Researcher: The target is a bacterial flavoprotein domain-containing protein.

Target sequence: MSNMAASPGAHLILGVTGASGMHASRLLVEKSSWPIDLVTSRWGREVAGTEIGGIDAIEAKAARVFAPDDLYAPLSSGSVPSAGMVVLPCSAHTLAQMAAGLGDSLITRAAHCQMKERRPLIVCLREAPLTLIDLENARRIAAAGAVIMPMCPPFFMFAGSDPQSVSMDALLEAFVDRVLALVGQQAARTWEDVR

Starting binder: GRYDDDDVIFNRENLELWVEMARQAPPGKAEIYIETLIAFARFLKKGKDEESREIAREALRIARELAKDMKDSDRSERFEKIIDELEDA

In silico complex, binder last:
Amino acid sequence: MSNMAASPGAHLILGVTGASGMHASRLLVEKSSWPIDLVTSRWGREVAGTEIGGIDAIEAKAARVFAPDDLYAPLSSGSVPSAGMVVLPCSAHTLAQMAAGLGDSLITRAAHCQMKERRPLIVCLREAPLTLIDLENARRIAAAGAVIMPMCPPFFMFAGSDPQSVSMDALLEAFVDRVLALVGQQAARTWEDVR
Amino acid sequence: GRYDDDDVIFNRENLELWVEMARQAPPGKAEIYIETLIAFARFLKKGKDEESREIAREALRIARELAKDMKDSDRSERFEKIIDELEDA
């Protein structure tokens, strides 16, 4: 395998946007074996305040933290290496911006770079109810190479387990482990380990 | 909770869009969409109306077709087993 195709020292970009699901974002930063470059949208910061007492818990574990309007950050350039990007949670608003090709925020600019460079881009969509507009937007970025992973109960966990026997914490960990696996990181836990 | 089944809305139009995403997925990435179809089918089987059960059956049928088209025969077989178990329930 070529070092040009994968760099063990590259940072994973985490975009945190304004939707529920901040416990998953915190778990991802805690469980990632790759250094995290964190960008939190303004509304993501507000939701983190409500759900987990503030974004500080996530920022403290990130390797680097960038402002959401810092369009001169290294993340805004495809020539700067990354291990890929996770948007967790991804709001319907951010999804629409990505699908329209808008790059007026660092999160959407960085996501665009991953698609251009054919790097992993995992979009953890948190919106309920989902409209057809939301799903058309998801389809467009999936066609550009992104993976859409809805923030419903981790779907692979129902493949071999009785859902009534699985704690909510275990479901959340399995979801995060799956996201980390999708970007090419070895997961500490798999759906087969949830019993 | 924030992940309970009341937050999931799945209808025939949503099914069609998920199928499109699965069919256009890059190699090695189709399985997440197959897993999504299976999970939505599992939620829809909890529904008491015939429309939900029909959509669940359709989602599983399509998930099986997509799994059979996978190049990784081991993963394809595992998905087919899971689908068989759900259809028997």

Modeller: All the structures and binding outcomes here are computed predictions, not measurements.

Researcher: What does I to V at binder position 82 do?

Modeller: The modelled interaction is essentially unchanged, so the starting design remains the incumbent. In helix 4, I82 has no steady target contact. The smaller valine rests against target A159, a small hydrophobic contact that brings no evident benefit.

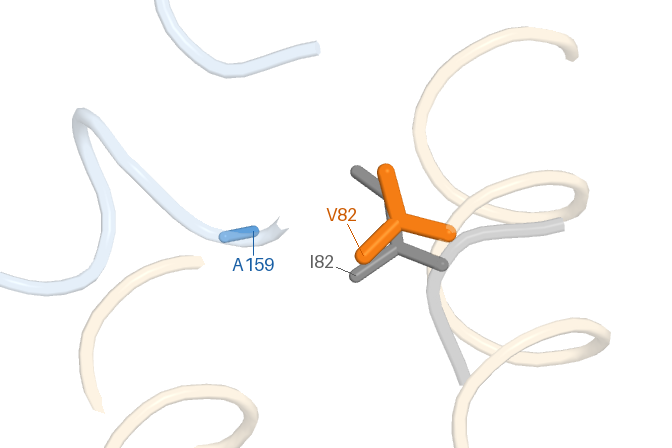
I to V at position 82 beside target A159, with the old side chain gray, the new one orange and target residues blue. These views use one predicted model apiece and draw its polar contacts as dashes; some don't hold up in repeat predictions, and the text doesn't count them.

Researcher: What about D to N at position 7, E to Y at 13 and E to S at 20?

Modeller: The modelled interface deteriorates, and the incumbent stays. In helix 1, D7 and E20 form salt bridges with target R126 and R139, while E13 lies against target L132. Removing acids that face arginines plausibly hurts, but the variant cannot be placed reliably, so its contacts are unknown.

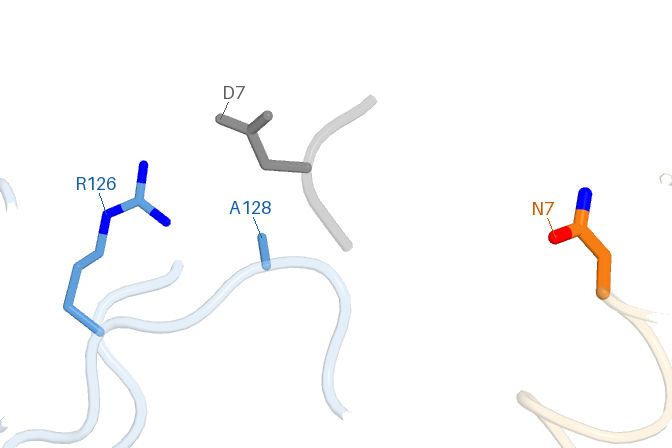
D to N at position 7, overlaid on the earlier pose near target R126 and A128.

Researcher: And L to Y at position 17, E to D at 31 and R to Y at 42?

Modeller: The modelled interaction gets much stronger, making this the incumbent. In helix 1, L17 meets target L135, whereas the broader tyrosine also covers E136 and R139. In helix 2, D31 turns a glancing contact with target R178 into a salt bridge. Y42 replaces an unengaged arginine, hydrogen bonding to target D162 and resting on P163. Any of the three could contribute.

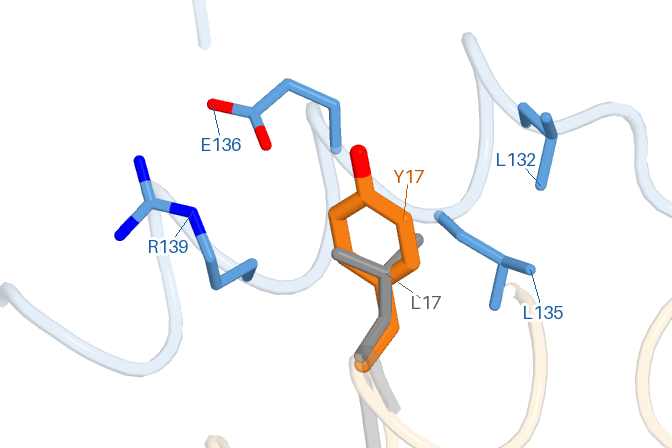
L to Y at position 17, with target L132, L135, E136 and R139.

Researcher: Next is D to V at position 6, D to N at 7 and Y to L at 17.

Modeller: The modelled interaction gets weaker, so none is kept. The binder shifts, and leucine retains target L135 and E136 but misses R139. Loop residue 6 exchanges packing against target P129 for a brush with P153, and residue 7 loses its faint contacts. Reduced packing is a possible cause.

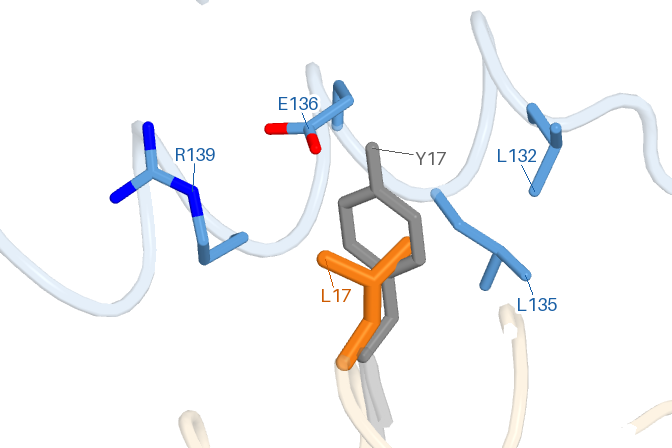
Y to L at position 17, with target L132, L135, E136 and R139.

Researcher: How do W to L at position 18 and Q to K at 24 fare?

Modeller: The modelled interface deteriorates sharply, and both are dropped. In the incumbent's helix 1, W18 sits against target L135 and P150, while Q24 meets target A143 and hydrogen bonds to the R139 backbone. Leucine may be too small to replace the tryptophan's rings, though the variant has no dependable pose and the lysine could also matter.

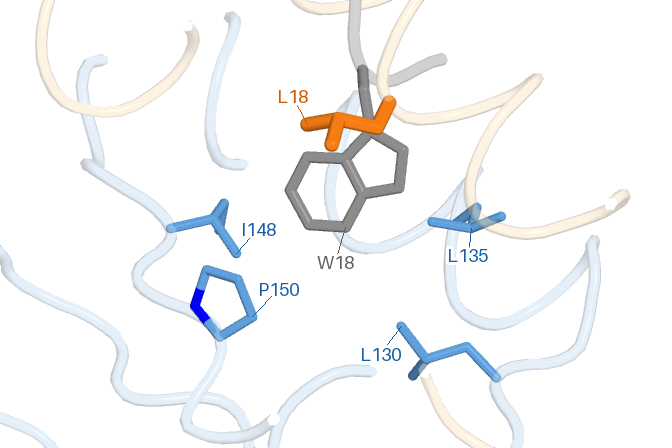
W to L at position 18, overlaid on the earlier pose near target L130, L135, I148 and P150.

Researcher: What of Y to I at position 17, F to W at 40 and E to M at 85?

Modeller: The modelled interface holds about level, so the incumbent stands. Isoleucine reaches target L135, E136 and R139 as tyrosine does, suggesting that a ring is not essential. In helix 2, residue 40 moves from target P153 to L130 and P150, while residue 85 in helix 4 stays peripheral. The pose shifts and some packing is lost, including binder Y33 against target I148, perhaps offsetting the gains.

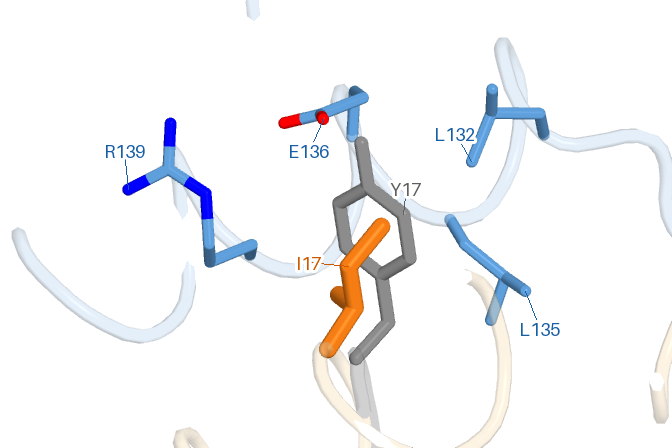
Y to I at position 17, with target L132, L135, E136 and R139.

Researcher: Then I to V at position 32, K to R at 46 and E to I at 85?

Modeller: Predicted binding hardly changes, and the incumbent remains. In helix 2, valine keeps the hydrophobic contacts with target M149 and L182, trading R178 for V147. Binder R46 finds no steady partner, and I85 meets target A159. These look like roughly even exchanges.

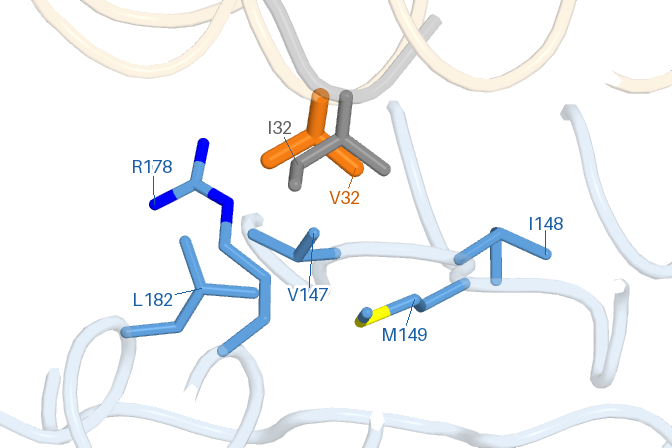
I to V at position 32, with target V147, M149, R178 and L182.

Researcher: What does K to S at position 46 do alone?

Modeller: It makes the modelled interaction much weaker and is discarded. This loop lysine only grazes target Q164, and the serine variant has no reliable placement. The contacts do not explain so large an effect.

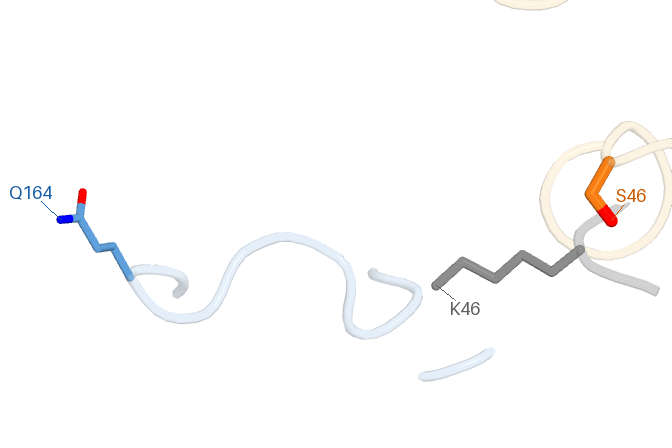
K to S at position 46, with target Q164.

Researcher: The next trial combines Y to F at position 3, Y to L at 17 and F to Y at 43.

Modeller: The modelled interface deteriorates, leaving the incumbent in place. Loop residue 3, previously unengaged, reaches target M151 and P153 in a shifted pose. However, leucine at 17 again misses target R139, despite gaining L132, and residue 43 in helix 2 keeps target P153 but loses F155. This trial cannot separate their effects.

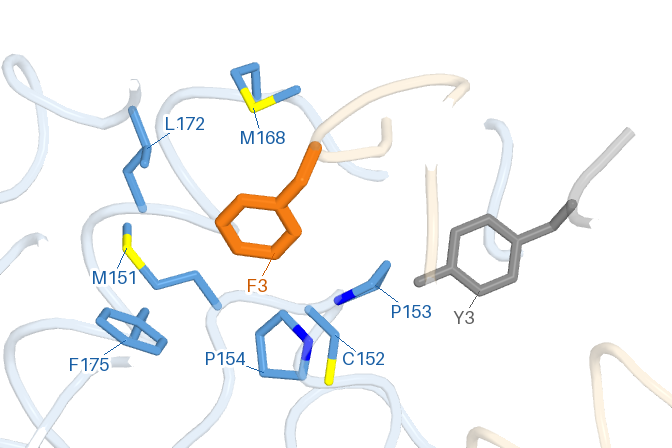
Y to F at position 3, with the old binder overlaid on the new pose near target M151, C152 and P153.

Researcher: And Y to F at position 3 by itself?

Modeller: The modelled interaction gets stronger, giving a new incumbent. Without its hydroxyl, the ring settles against target C152, P153 and P154, a largely nonpolar stretch that probably suits phenylalanine. The previous setback therefore seems to involve the mutations at 17, 43 or both.

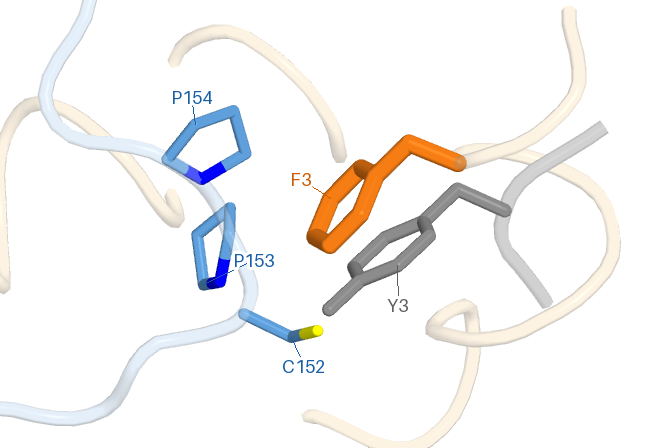
Y to F at position 3, with target C152, P153 and P154.

Researcher: What happens with E to D at position 35 and R to L at 75?

Modeller: The modelled interface improves, and both carry forward. In helix 2, E35 contacts target M157 and F158, pairs with R178 and hydrogen bonds to W191. The shorter aspartate instead lies against target F155 and F156 and hydrogen bonds to the backbone of F156 and M157. In helix 4, residue 75 gives up a salt bridge with target E192 to put leucine against W191. Backbone anchoring, hydrophobic packing or both may outweigh the lost charge pairs.

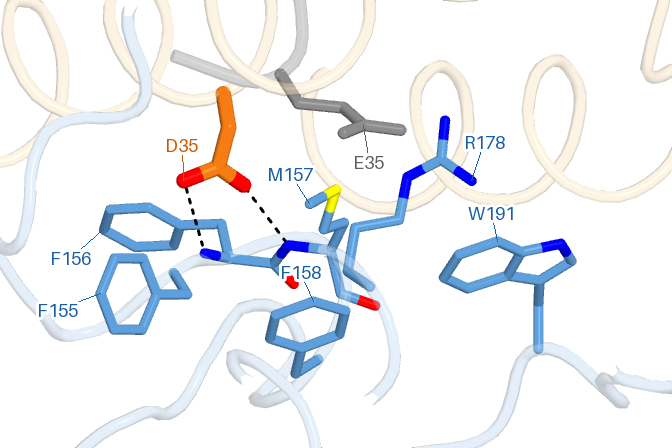
E to D at position 35, with target F155, F156, M157, R178 and W191.

Researcher: How about I to N at position 9, Q to G at 24 and D to E at 74?

Modeller: Together they strengthen the modelled interaction and join the incumbent. In helix 4, D74 only skims target W191, but the longer glutamate reaches R189 for a salt bridge. In helix 1, residues 9 and 24 lose packing against target P129 and a slight touch on A143, respectively. Binder F10 gains target T131 and L132, while binder F3 leaves target P153, P154 and P163. The salt bridge may help, but its share is not isolated.

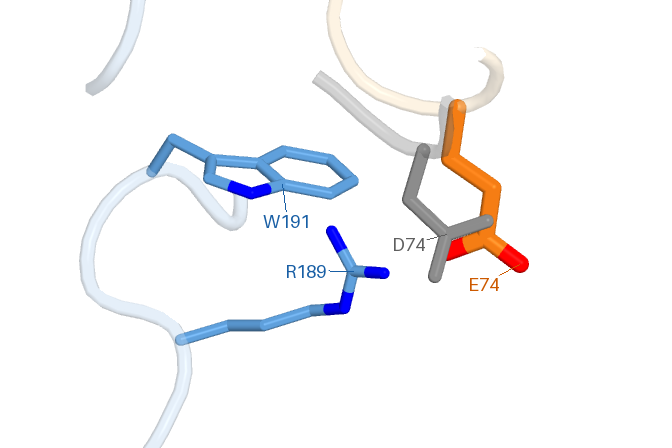
D to E at position 74, with target R189 and W191.

Researcher: Next, E to N at position 20, E to A at 74 and E to D at 85?

Modeller: The modelled interaction becomes far weaker, so the incumbent holds. Neutral side chains at 20 and 74 forfeit the salt bridges to target R139 and R189. The shorter D85 loses the hydrogen bond to target S161, and the pose shifts. Charge and reach may both matter here.

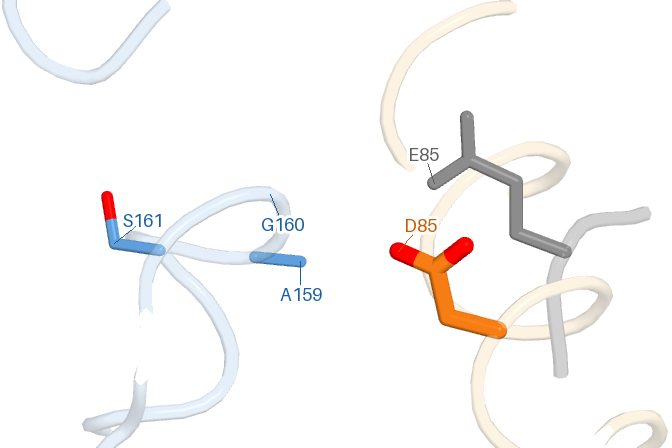
E to D at position 85, with target A159, G160 and S161.

Researcher: What about R to I at position 2, D to N at 7 and F to Y at 79?

Modeller: There is a large deterioration in the modelled interface, and none is retained. Previously unengaged, loop residue 2 now meets target S20 and M151, and residue 7 meets target A128. In helix 4, residue 79 switches from target M157 to F156. The binder shifts and its F10 leaves target T131 and L132, so the new contacts may come at the expense of a better arrangement.

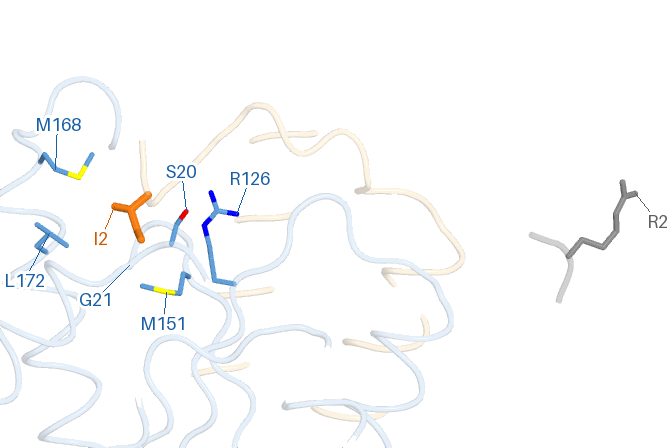
R to I at position 2, with the old binder overlaid on the new pose near target S20 and M151.

Researcher: And D to N at position 7 with W to Y at 18?

Modeller: The modelled interaction weakens greatly, and the incumbent stays. Residue 7 has no steady partner either way. Tyrosine at 18 keeps target L135 and P150 but loses I148 as the pose moves. Its smaller ring may cover this hydrophobic patch poorly, although asparagine at 7 could contribute, since every variant carrying it fares worse.

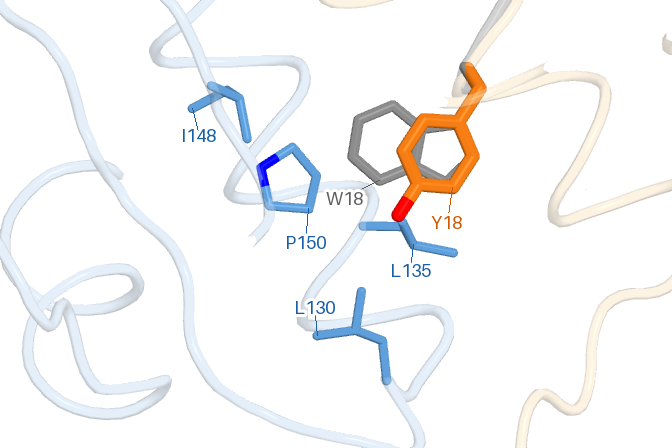
W to Y at position 18, with target L130, L135, I148 and P150.

Researcher: What do F to L at position 10, W to Y at 18 and E to A at 85 give?

Modeller: The modelled interface deteriorates severely, so these are dropped. In a shifted pose, L10 in helix 1 adds target P129 and L130 to T131 and L132. Yet Y18 retains only target P150, and alanine's side chain cannot hydrogen bond to target S161. The extra packing apparently fails to compensate.

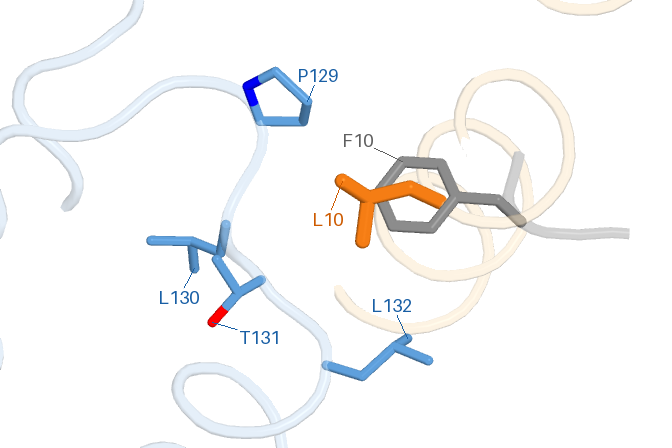
F to L at position 10, with target P129, L130, T131 and L132.

Researcher: Which design is best overall?

Modeller: The incumbent carrying F3, N9, Y17, G24, D31, D35, Y42, E74 and L75, whose modelled interaction is much stronger than the starting design's.

Its sequence: GRFDDDDVNFNRENLEYWVEMARGAPPGKADIYIDTLIAFAYFLKKGKDEESREIAREALRIARELAKDMKDSELSERFEKIIDELEDA

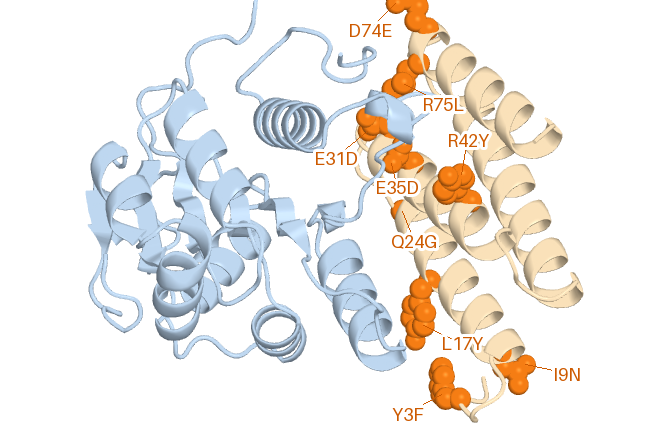
The final complex, with the target pale blue, the binder pale orange and side chains that differ from the start as orange spheres.

Researcher: So what does this target want from a binder?

Modeller: The predictions favor broad hydrophobic coverage. Binder W18 spans target L135, I148 and P150, with binder M21 and Y33 also meeting I148. Position 17 suits a side chain that reaches target R139, as tyrosine and isoleucine do, and position 32 an aliphatic one against target M149 and L182. Binder I38, Y42, I82 and L86 gather around target F156, and binder L75 meets target W191. Phenylalanine is favored over tyrosine at 3, though its contacts do not persist.

They also favor acids of suitable length: binder E20, D31 and E74 facing target R139, R178 and R189, binder D35 at the backbone of target F156 and M157, and binder E85 at target S161.

They disfavor serine at 46 and, on evidence from combined mutations only, smaller residues at 18, leucine at 17, asparagine at 7 and removal of the acids that pair with target arginines. Added contacts alone do not ensure stronger predicted binding, particularly when the binder shifts away from contacts it already has.